Seminar notes: redesigning a two-helix face against a DUF4259 domain protein

Our target is the DUF4259 domain-containing protein from Ponticaulis.

Target sequence: MGAWGVGSFENDGALDYLASVEEVGASLIAGSLGQPFVEPDLEMDDAVEVLVAAEIVAAAETGKLDRMPEGADAFLKSLGDLSGLKARARAAVTIVRDGSELSEVWAETDSHQQWLDDVNVLLSRLN

Starting binder, 63 residues: RSRAGLSDEEKAEFYRELAIRWFEYLISFIRQGNREFAEGSRAMFKKNTLLFRQRVERVLAAL

In silico complex, binder last:
């Protein structure tokens, strides 16, 4: 995974996922947030997708676009109503934070606490 | 694990395998009557099918 920061969108997998959402549509958001409950072993690239899907839900719920890439307003409008996904998003992010391969990779770096802090901001927007 | 080090051909095989797995989940959730997870599995199947096709096109374009 080509990452340049701890943020949910600061990697190539996140940008690839956004393109997939544009192609597949809002059902992919729900599908990705379901992954931690379907797959016994969530791979690192899949965990990245969970975080991006959760960021989209959080932005839609709060109206705060400060974490989103450019064009987020139009992008969110194209997805329609994401209500009802907040609780699943919060649960899925918690699984990624506490026990995913992504968490293990960050734990081996000097940026582990920065990543945890960033994920906890995301969780605060899914209350 | 990460797919970053795989060739386009290896990624295509990987996405084909994922698409098959999500199709199996889709069928399983349909049989259980679980509409929400069936719809999610269908979306994951569609994503991985699209990614498979994209990698096949890149392989063919490089010939």
């Amino acid at each position: 995974m080509g990452a340049w920061g701890v943020g949910s969108f600061e990697n190539d997998g996140a940008l690839d996922y956004l393109a997939s959402v544009e192609e597949v549509g809002a059902s992919l958001i729900a599908g990705s947030l379901g992954q931690p409950f379907v797959e016994p072993d969530l791979e690192m690239d899949d965990a990245v997708e969970v975080l991006v899907a959760a960021e989209i839900v959080a932005a839609a719920e709060t109206g705060k676009l400060d974490r989103m890439p450019e064009g987020a307003d139009a992008f969110l409008k194209s997805l329609g109503d994401l209500s009802g996904l907040k609780a699943r998003a919060r649960a899925a992010v918690t699984i990624v934070r506490d026990g995913s391969e992504l968490s293990e990779v960050w734990a081996e770096t000097d940026s582990h606490q920065q990543w945890l802090d960033d994920v906890n901001v995301l969780l605060s927007r899914l209350n | 694990r990460s797919r970053a080090g795989l060739s386009d051909e290896e990624k295509a095989e990987f996405y084909r395998e994922l698409a098959i797995r999500w199709f199996e989940y889709l069928i399983s959730f349909i049989r259980q009557g679980n509409r929400e997870f069936a719809e999610g599995s269908r979306a994951m199947f569609k994503k991985n099918t699209l990614l498979f096709r994209q990698r096949v096109e890149r392989v063919l374009a490089a010939l």

Every structure and every ranking here is a prediction model's opinion of the interface; nobody has measured any of it at the bench.

We begin with S2T, and the reference is the starting design. Ser2 sits in the binder's N-terminal loop, where it only grazes the target's Met1, Met44 and Asp45. The swap is predicted to be tolerated, ranking about level, so the reference stays. Thr2 now lies against the target's Met44 and hydrogen-bonds to its Asp45, while the binder's Leu50 picks up Glu23. Those extra contacts bring no clear gain, and they don't tell us why.

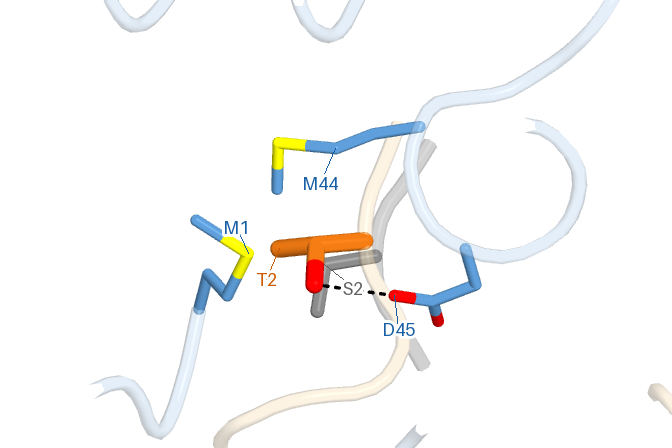
S2T in close-up, with the old serine in gray, the new threonine in orange and the target's Met1, Met44 and Asp45 in blue. These views use one predicted model apiece and draw its polar contacts as dashes; the description keeps to bonds found in a majority of the models.

Next comes W22Y, on the binder's first helix. Trp22 lies across the target's Gln35, Val38 and Glu39. The mutant ranks far lower, and the reference is unchanged. The model no longer settles on a placement for the binder, so there are no new contacts to read. Tyrosine is still aromatic but smaller, and it probably covers less of this patch.

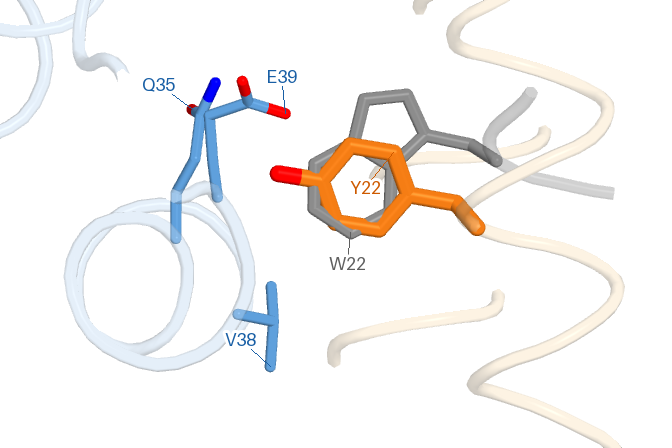
W22Y in close-up, beside the target's Gln35, Val38 and Glu39.

Now three swaps together: S2N + Y25E + E36Y. In the reference, Ser2 makes its light loop contacts. Tyr25, on helix 1, packs against the target's Val38 and Glu39 and hydrogen-bonds to Glu39. Glu36, on helix 2, packs against the target's Arg88 and forms a salt bridge with it. The trio is predicted to be badly damaging and is not kept. Again no dependable placement emerges. Y25E puts a negative charge near the target's Glu39, a likely source of repulsion, but the three swaps cannot be separated.

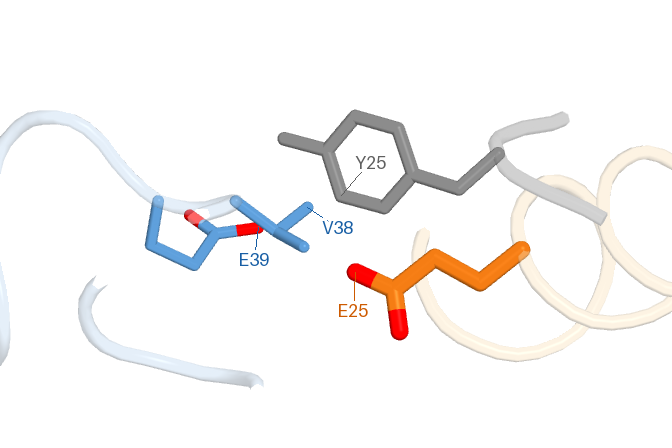
Y25E, laid onto the earlier design's pose, with the target's Val38 and Glu39.

R1F returns to the loop. Arg1 lightly touches the target's Glu43, Asp45 and Glu101, all acidic. This mutant is predicted to bind far more weakly, so Arg1 remains in the reference. The model gives no trustworthy placement. A large, greasy ring is probably a poor match for such charged surroundings.

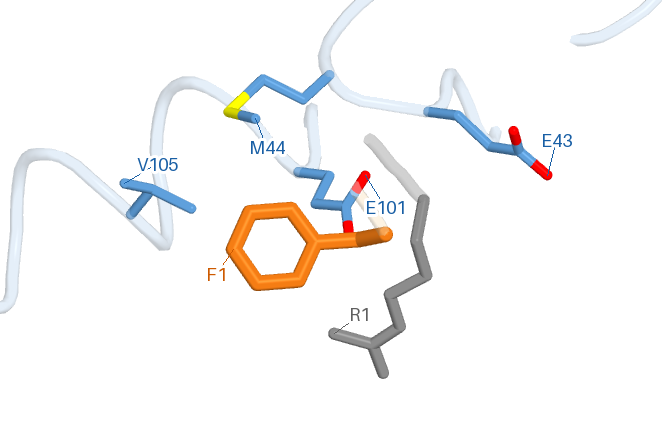
R1F in close-up, near the target's Glu43, Met44, Glu101 and Val105.

Two residues along, R3L removes another positive charge. Arg3 packs on the target's Asp45, hydrogen-bonds to it through its own backbone, and forms salt bridges with Asp45 and Asp46. The mutant ranks about level with the reference, which stays as it is. Leu3 merely brushes Asp45. On paper that is a lot of contact to lose, so Arg3's charge pairs may contribute little in this setting.

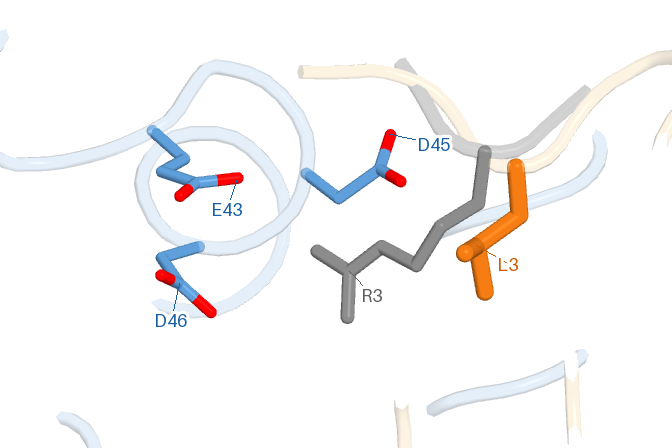
R3L in close-up, with the target's Glu43, Asp45 and Asp46.

M44L moves us to the middle of helix 2, where Met44 packs against the target's Gly31 and Gln35. This swap is predicted to be advantageous: the mutant ranks plainly higher and becomes the new reference. Leu44 rests on the same two target residues, and the binder's Tyr25 even loses its packing on Glu39. The contact list therefore doesn't explain the gain; all we can say is that one medium-sized, nonpolar side chain replaces another.

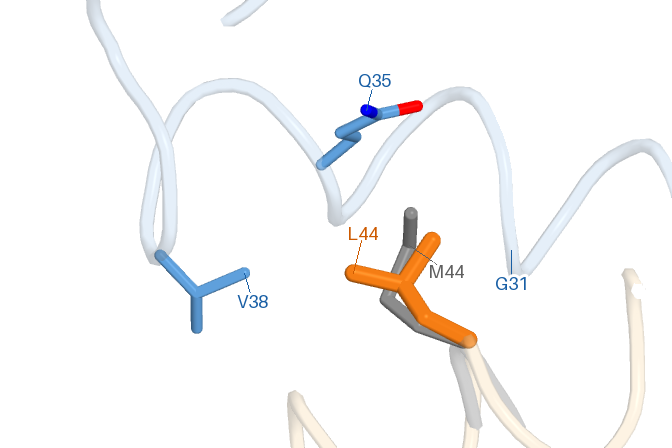
M44L, with the old binder laid onto the new pose, against the target's Gly31, Gln35 and Val38.

With Leu44 in place, we try F37D. The binder's Phe37, on helix 2, packs against the target's Val38. The mutant ranks about the same, and the reference keeps its phenylalanine. Asp37 makes no steady contact with the target, while the binder's Tyr25 regains its packing on Glu39. Perhaps the one contact lost at position 37 carries little weight here.

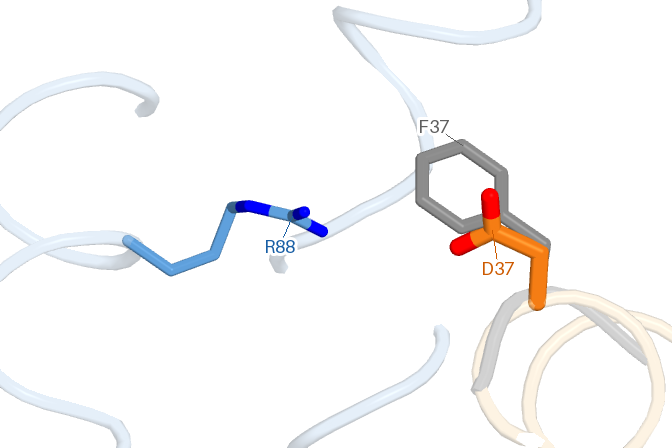
F37D, with the old binder laid onto the new pose, near the target's Arg88.

The next mutant joins three helix 2 swaps, L44H + L51A + R58L. Leu44 packs on the target's Gly31 and Gln35, Leu51 just reaches Ser20, and Arg58 has no steady contact. Together they rank far lower, and none is carried forward. The predicted placement is too uncertain to interpret. Histidine is more polar than leucine and may suit the spot at 44 less well, though the trio doesn't isolate it.

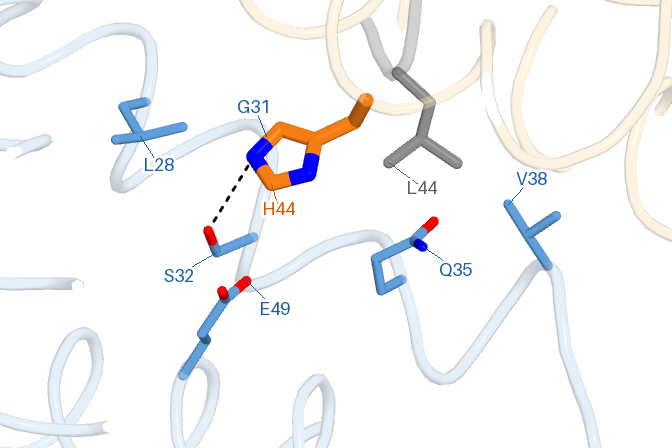
L44H in close-up, among the target's Leu28, Gly31, Ser32, Gln35, Val38 and Glu49.

K47I is a single swap further along helix 2. Lys47 does two jobs: it packs on the target's Leu28 and forms a salt bridge with Glu49. Replacing it is predicted to be severely damaging, so the lysine stays. The model loses its grip on how the partners fit. Isoleucine can offer nonpolar bulk but no charge for Glu49, which is the likely problem.

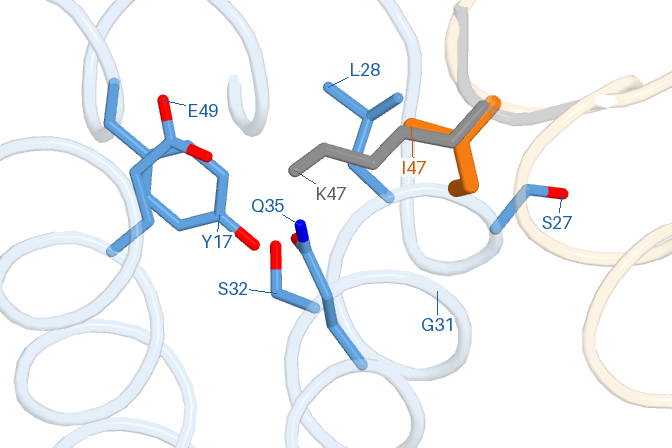
K47I, laid onto the earlier design's pose, with the target's Tyr17, Ser27, Leu28, Gly31, Ser32, Gln35 and Glu49.

L44F asks about size at position 44, where Leu44 packs against the target's Gly31 and Gln35. The mutant is predicted to bind far more weakly, and the reference keeps Leu44. There is no reliable pose to examine. Phenylalanine is nonpolar too, so its bulk is the likelier difficulty.

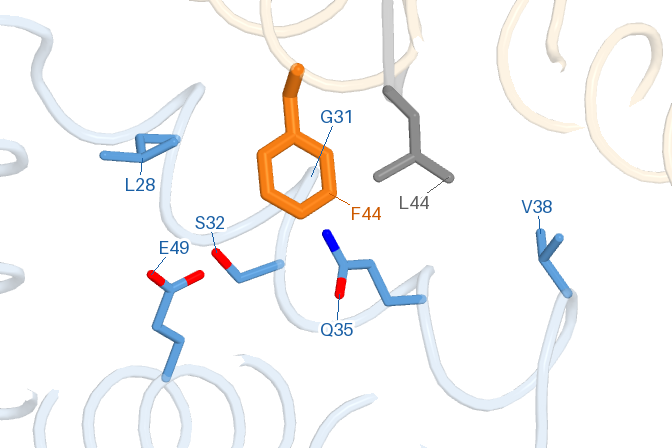
L44F in close-up, with the target's Leu28, Gly31, Ser32, Gln35, Val38 and Glu49.

G40I changes a helix 2 position that has no side chain and no steady contact with the target. The mutant ranks far higher and becomes the reference, now carrying both M44L and G40I. Ile40 packs on the target's Gly31, Gly34 and Arg88. Elsewhere, the binder's Tyr25 packs on Glu39 again, and the binder's Phe37 meets the target's own Phe37. The likely reason is simple: a nonpolar side chain now covers surface that glycine left bare.

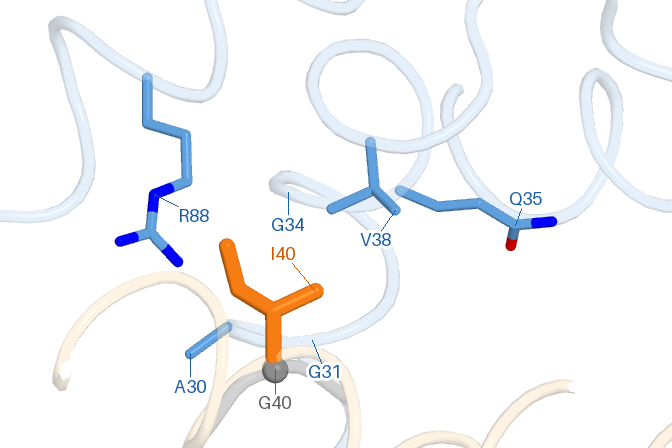
G40I, with the old binder laid onto the new pose, near the target's Ala30, Gly31, Gly34, Gln35, Val38 and Arg88.

Three swaps come next: R1S + R16L + L18R. In this reference, Arg1 hydrogen-bonds through its backbone to the target's Glu43 and Glu101, while Arg16 and Leu18, both on helix 1, have no steady contact. The combination ranks plainly higher, and all three swaps go into the reference. Ser1 now only grazes Met44 and Glu101, and Leu16 still touches nothing steadily. Arg18 forms a salt bridge with the target's Asp46, and the binder's Lys46 packs on Val24. That new charge pair may help, but the shares of the three swaps remain unknown.

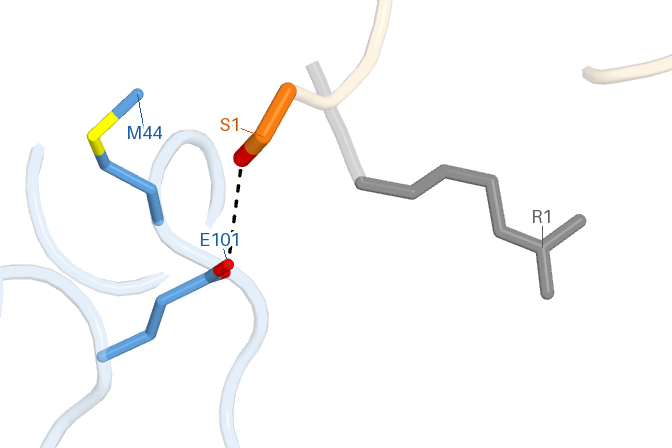
R1S, with the old binder laid onto the new pose, near the target's Met44 and Glu101.

F14L is also on helix 1, where Phe14 lightly touches the target's Glu43. The swap is predicted to be tolerated, with a rank close to the reference's, and is not adopted. Leu14 has no steady contact. Nearby, Arg18 switches its salt bridge from Asp46 to Asp45, and Arg3 lets go of Asp46. A slight contact lost, with charge pairs rearranged, fits a result that hardly moves.

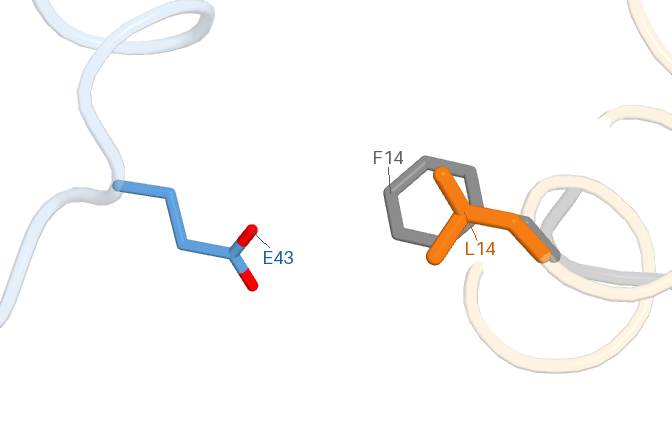
F14L in close-up, near the target's Glu43.

A43L enlarges a small helix 2 residue. Ala43 only skims the target's Ser27, Leu28 and Gly31. The mutant ranks far lower, and the reference keeps its alanine. Leu43 does pack on Ser27, and Arg21 gains a salt bridge with Glu43, but Trp22 loses Glu39, Ile40 loses Arg88 and Arg3 loses Asp46. The larger side chain probably crowds a tight spot and disturbs its neighbours.

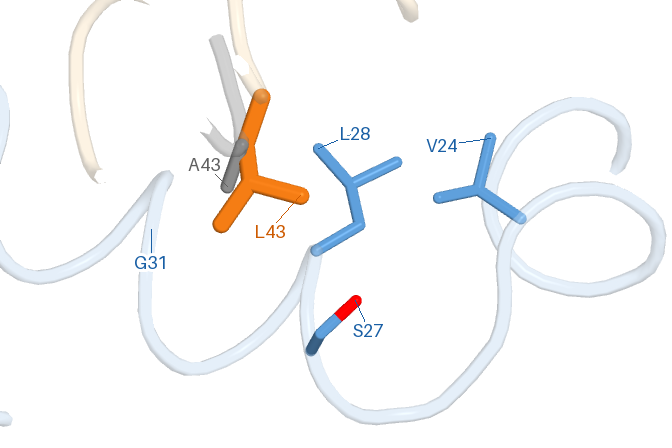
A43L in close-up, with the target's Val24, Ser27, Leu28 and Gly31.

Then we have R3L + L51E + Q54I. Arg3 packs on the target's Asp45 and forms salt bridges with Asp45 and Asp46; Leu51 just reaches Ser20; Gln54 makes no steady contact. This mutant is predicted to bind more weakly, by a plain margin, and the reference holds. Leu3 and Ile54 touch nothing steadily, while Glu51 hydrogen-bonds to Ser20. Losing Arg3's charge pairs may matter, yet R3L alone was tolerated in the starting design, so the cause stays open.

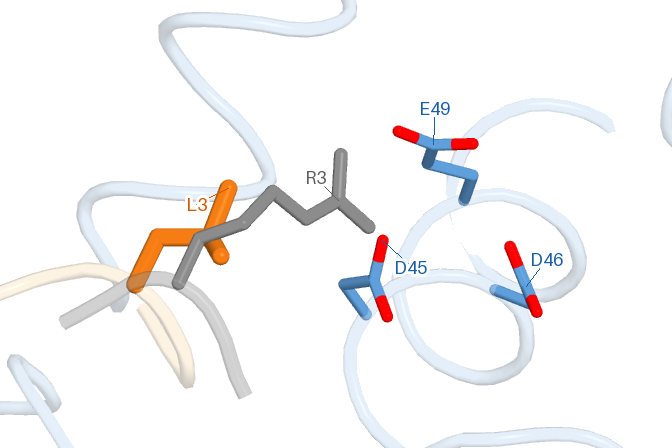
R3L in close-up, with the target's Asp45, Asp46 and Glu49.

S1D + F29L + E36D touches three regions. Ser1 grazes the target's Met44 and Glu101, Phe29 on helix 1 packs on Val38, and Glu36 forms a salt bridge with Arg88. The trio is predicted to be highly damaging, and the reference is unchanged. Asp1 only brushes Met44, and neither Leu29 nor Asp36 holds a steady contact. Ile40 gains Val38 but loses Arg88. Aspartate keeps the charge of Glu36 but is shorter, perhaps too short to reach Arg88; no single swap can be blamed.

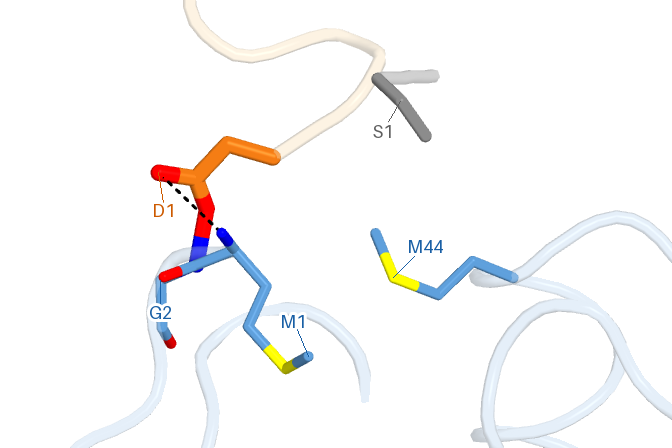
S1D, with the old binder laid onto the new pose, near the target's Met1, Gly2 and Met44.

R3N + E36S + K47V strikes three charged residues at once. Arg3 pairs with the target's Asp45 and Asp46, Glu36 with Arg88, and Lys47 with Glu49 while packing on Leu28. The mutant ranks far lower and is set aside. The whole pose shifts. Asn3 and Ser36 have no steady contact; Val47 packs on Ser27 and Leu28 but cannot pair with Glu49. New salt bridges from Lys11 to Asp16 and from Arg18 to Glu49 don't rescue it. The shared loss of charge is a reasonable suspect, though not one we can divide among the swaps.

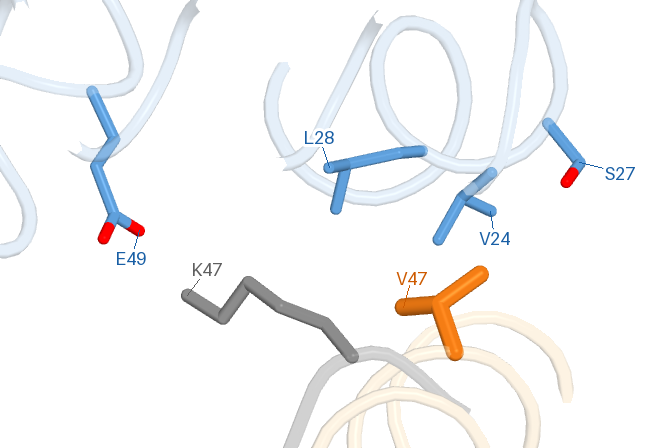
K47V in close-up, with the target's Val24, Ser27, Leu28 and Glu49.

The best design overall is therefore the starting binder plus M44L, G40I, R1S, R16L and L18R, and it is predicted to rank far above the start.

Best design: SSRAGLSDEEKAEFYLERAIRWFEYLISFIRQGNREFAEISRALFKKNTLLFRQRVERVLAAL

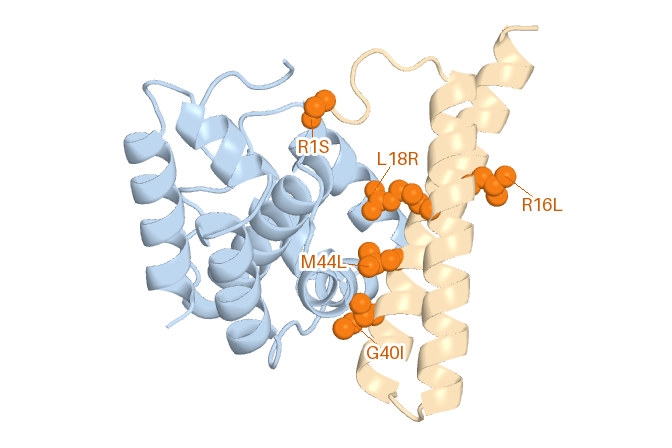
The whole complex, with the target in pale blue, the binder in pale orange and the side chains that differ from the start as orange spheres.

So what does this target seem to want? The predictions favor two binder helices with a nonpolar centre and charges placed around it. On helix 2, position 40 favors isoleucine over glycine, and position 44 favors leucine: methionine ranks lower, phenylalanine far lower, and histidine fails in a combination. Position 43 favors a small alanine. On helix 1, keep the broad tryptophan at 22. Tyr25 and Phe29 also touch the Val38 region, but their replacements were only tried alongside others.

For charge, the clearest case is Lys47, which serves both Leu28 and Glu49. Glu36 facing Arg88 looks worth keeping, and Arg18 facing Asp46 is promising, though neither was tested alone. Arg3 is less certain, since leucine there was tolerated once. What the predictions advise against is a bulky aromatic at position 1 or 44, a larger residue at 43, and the loss of lysine's charge at 47.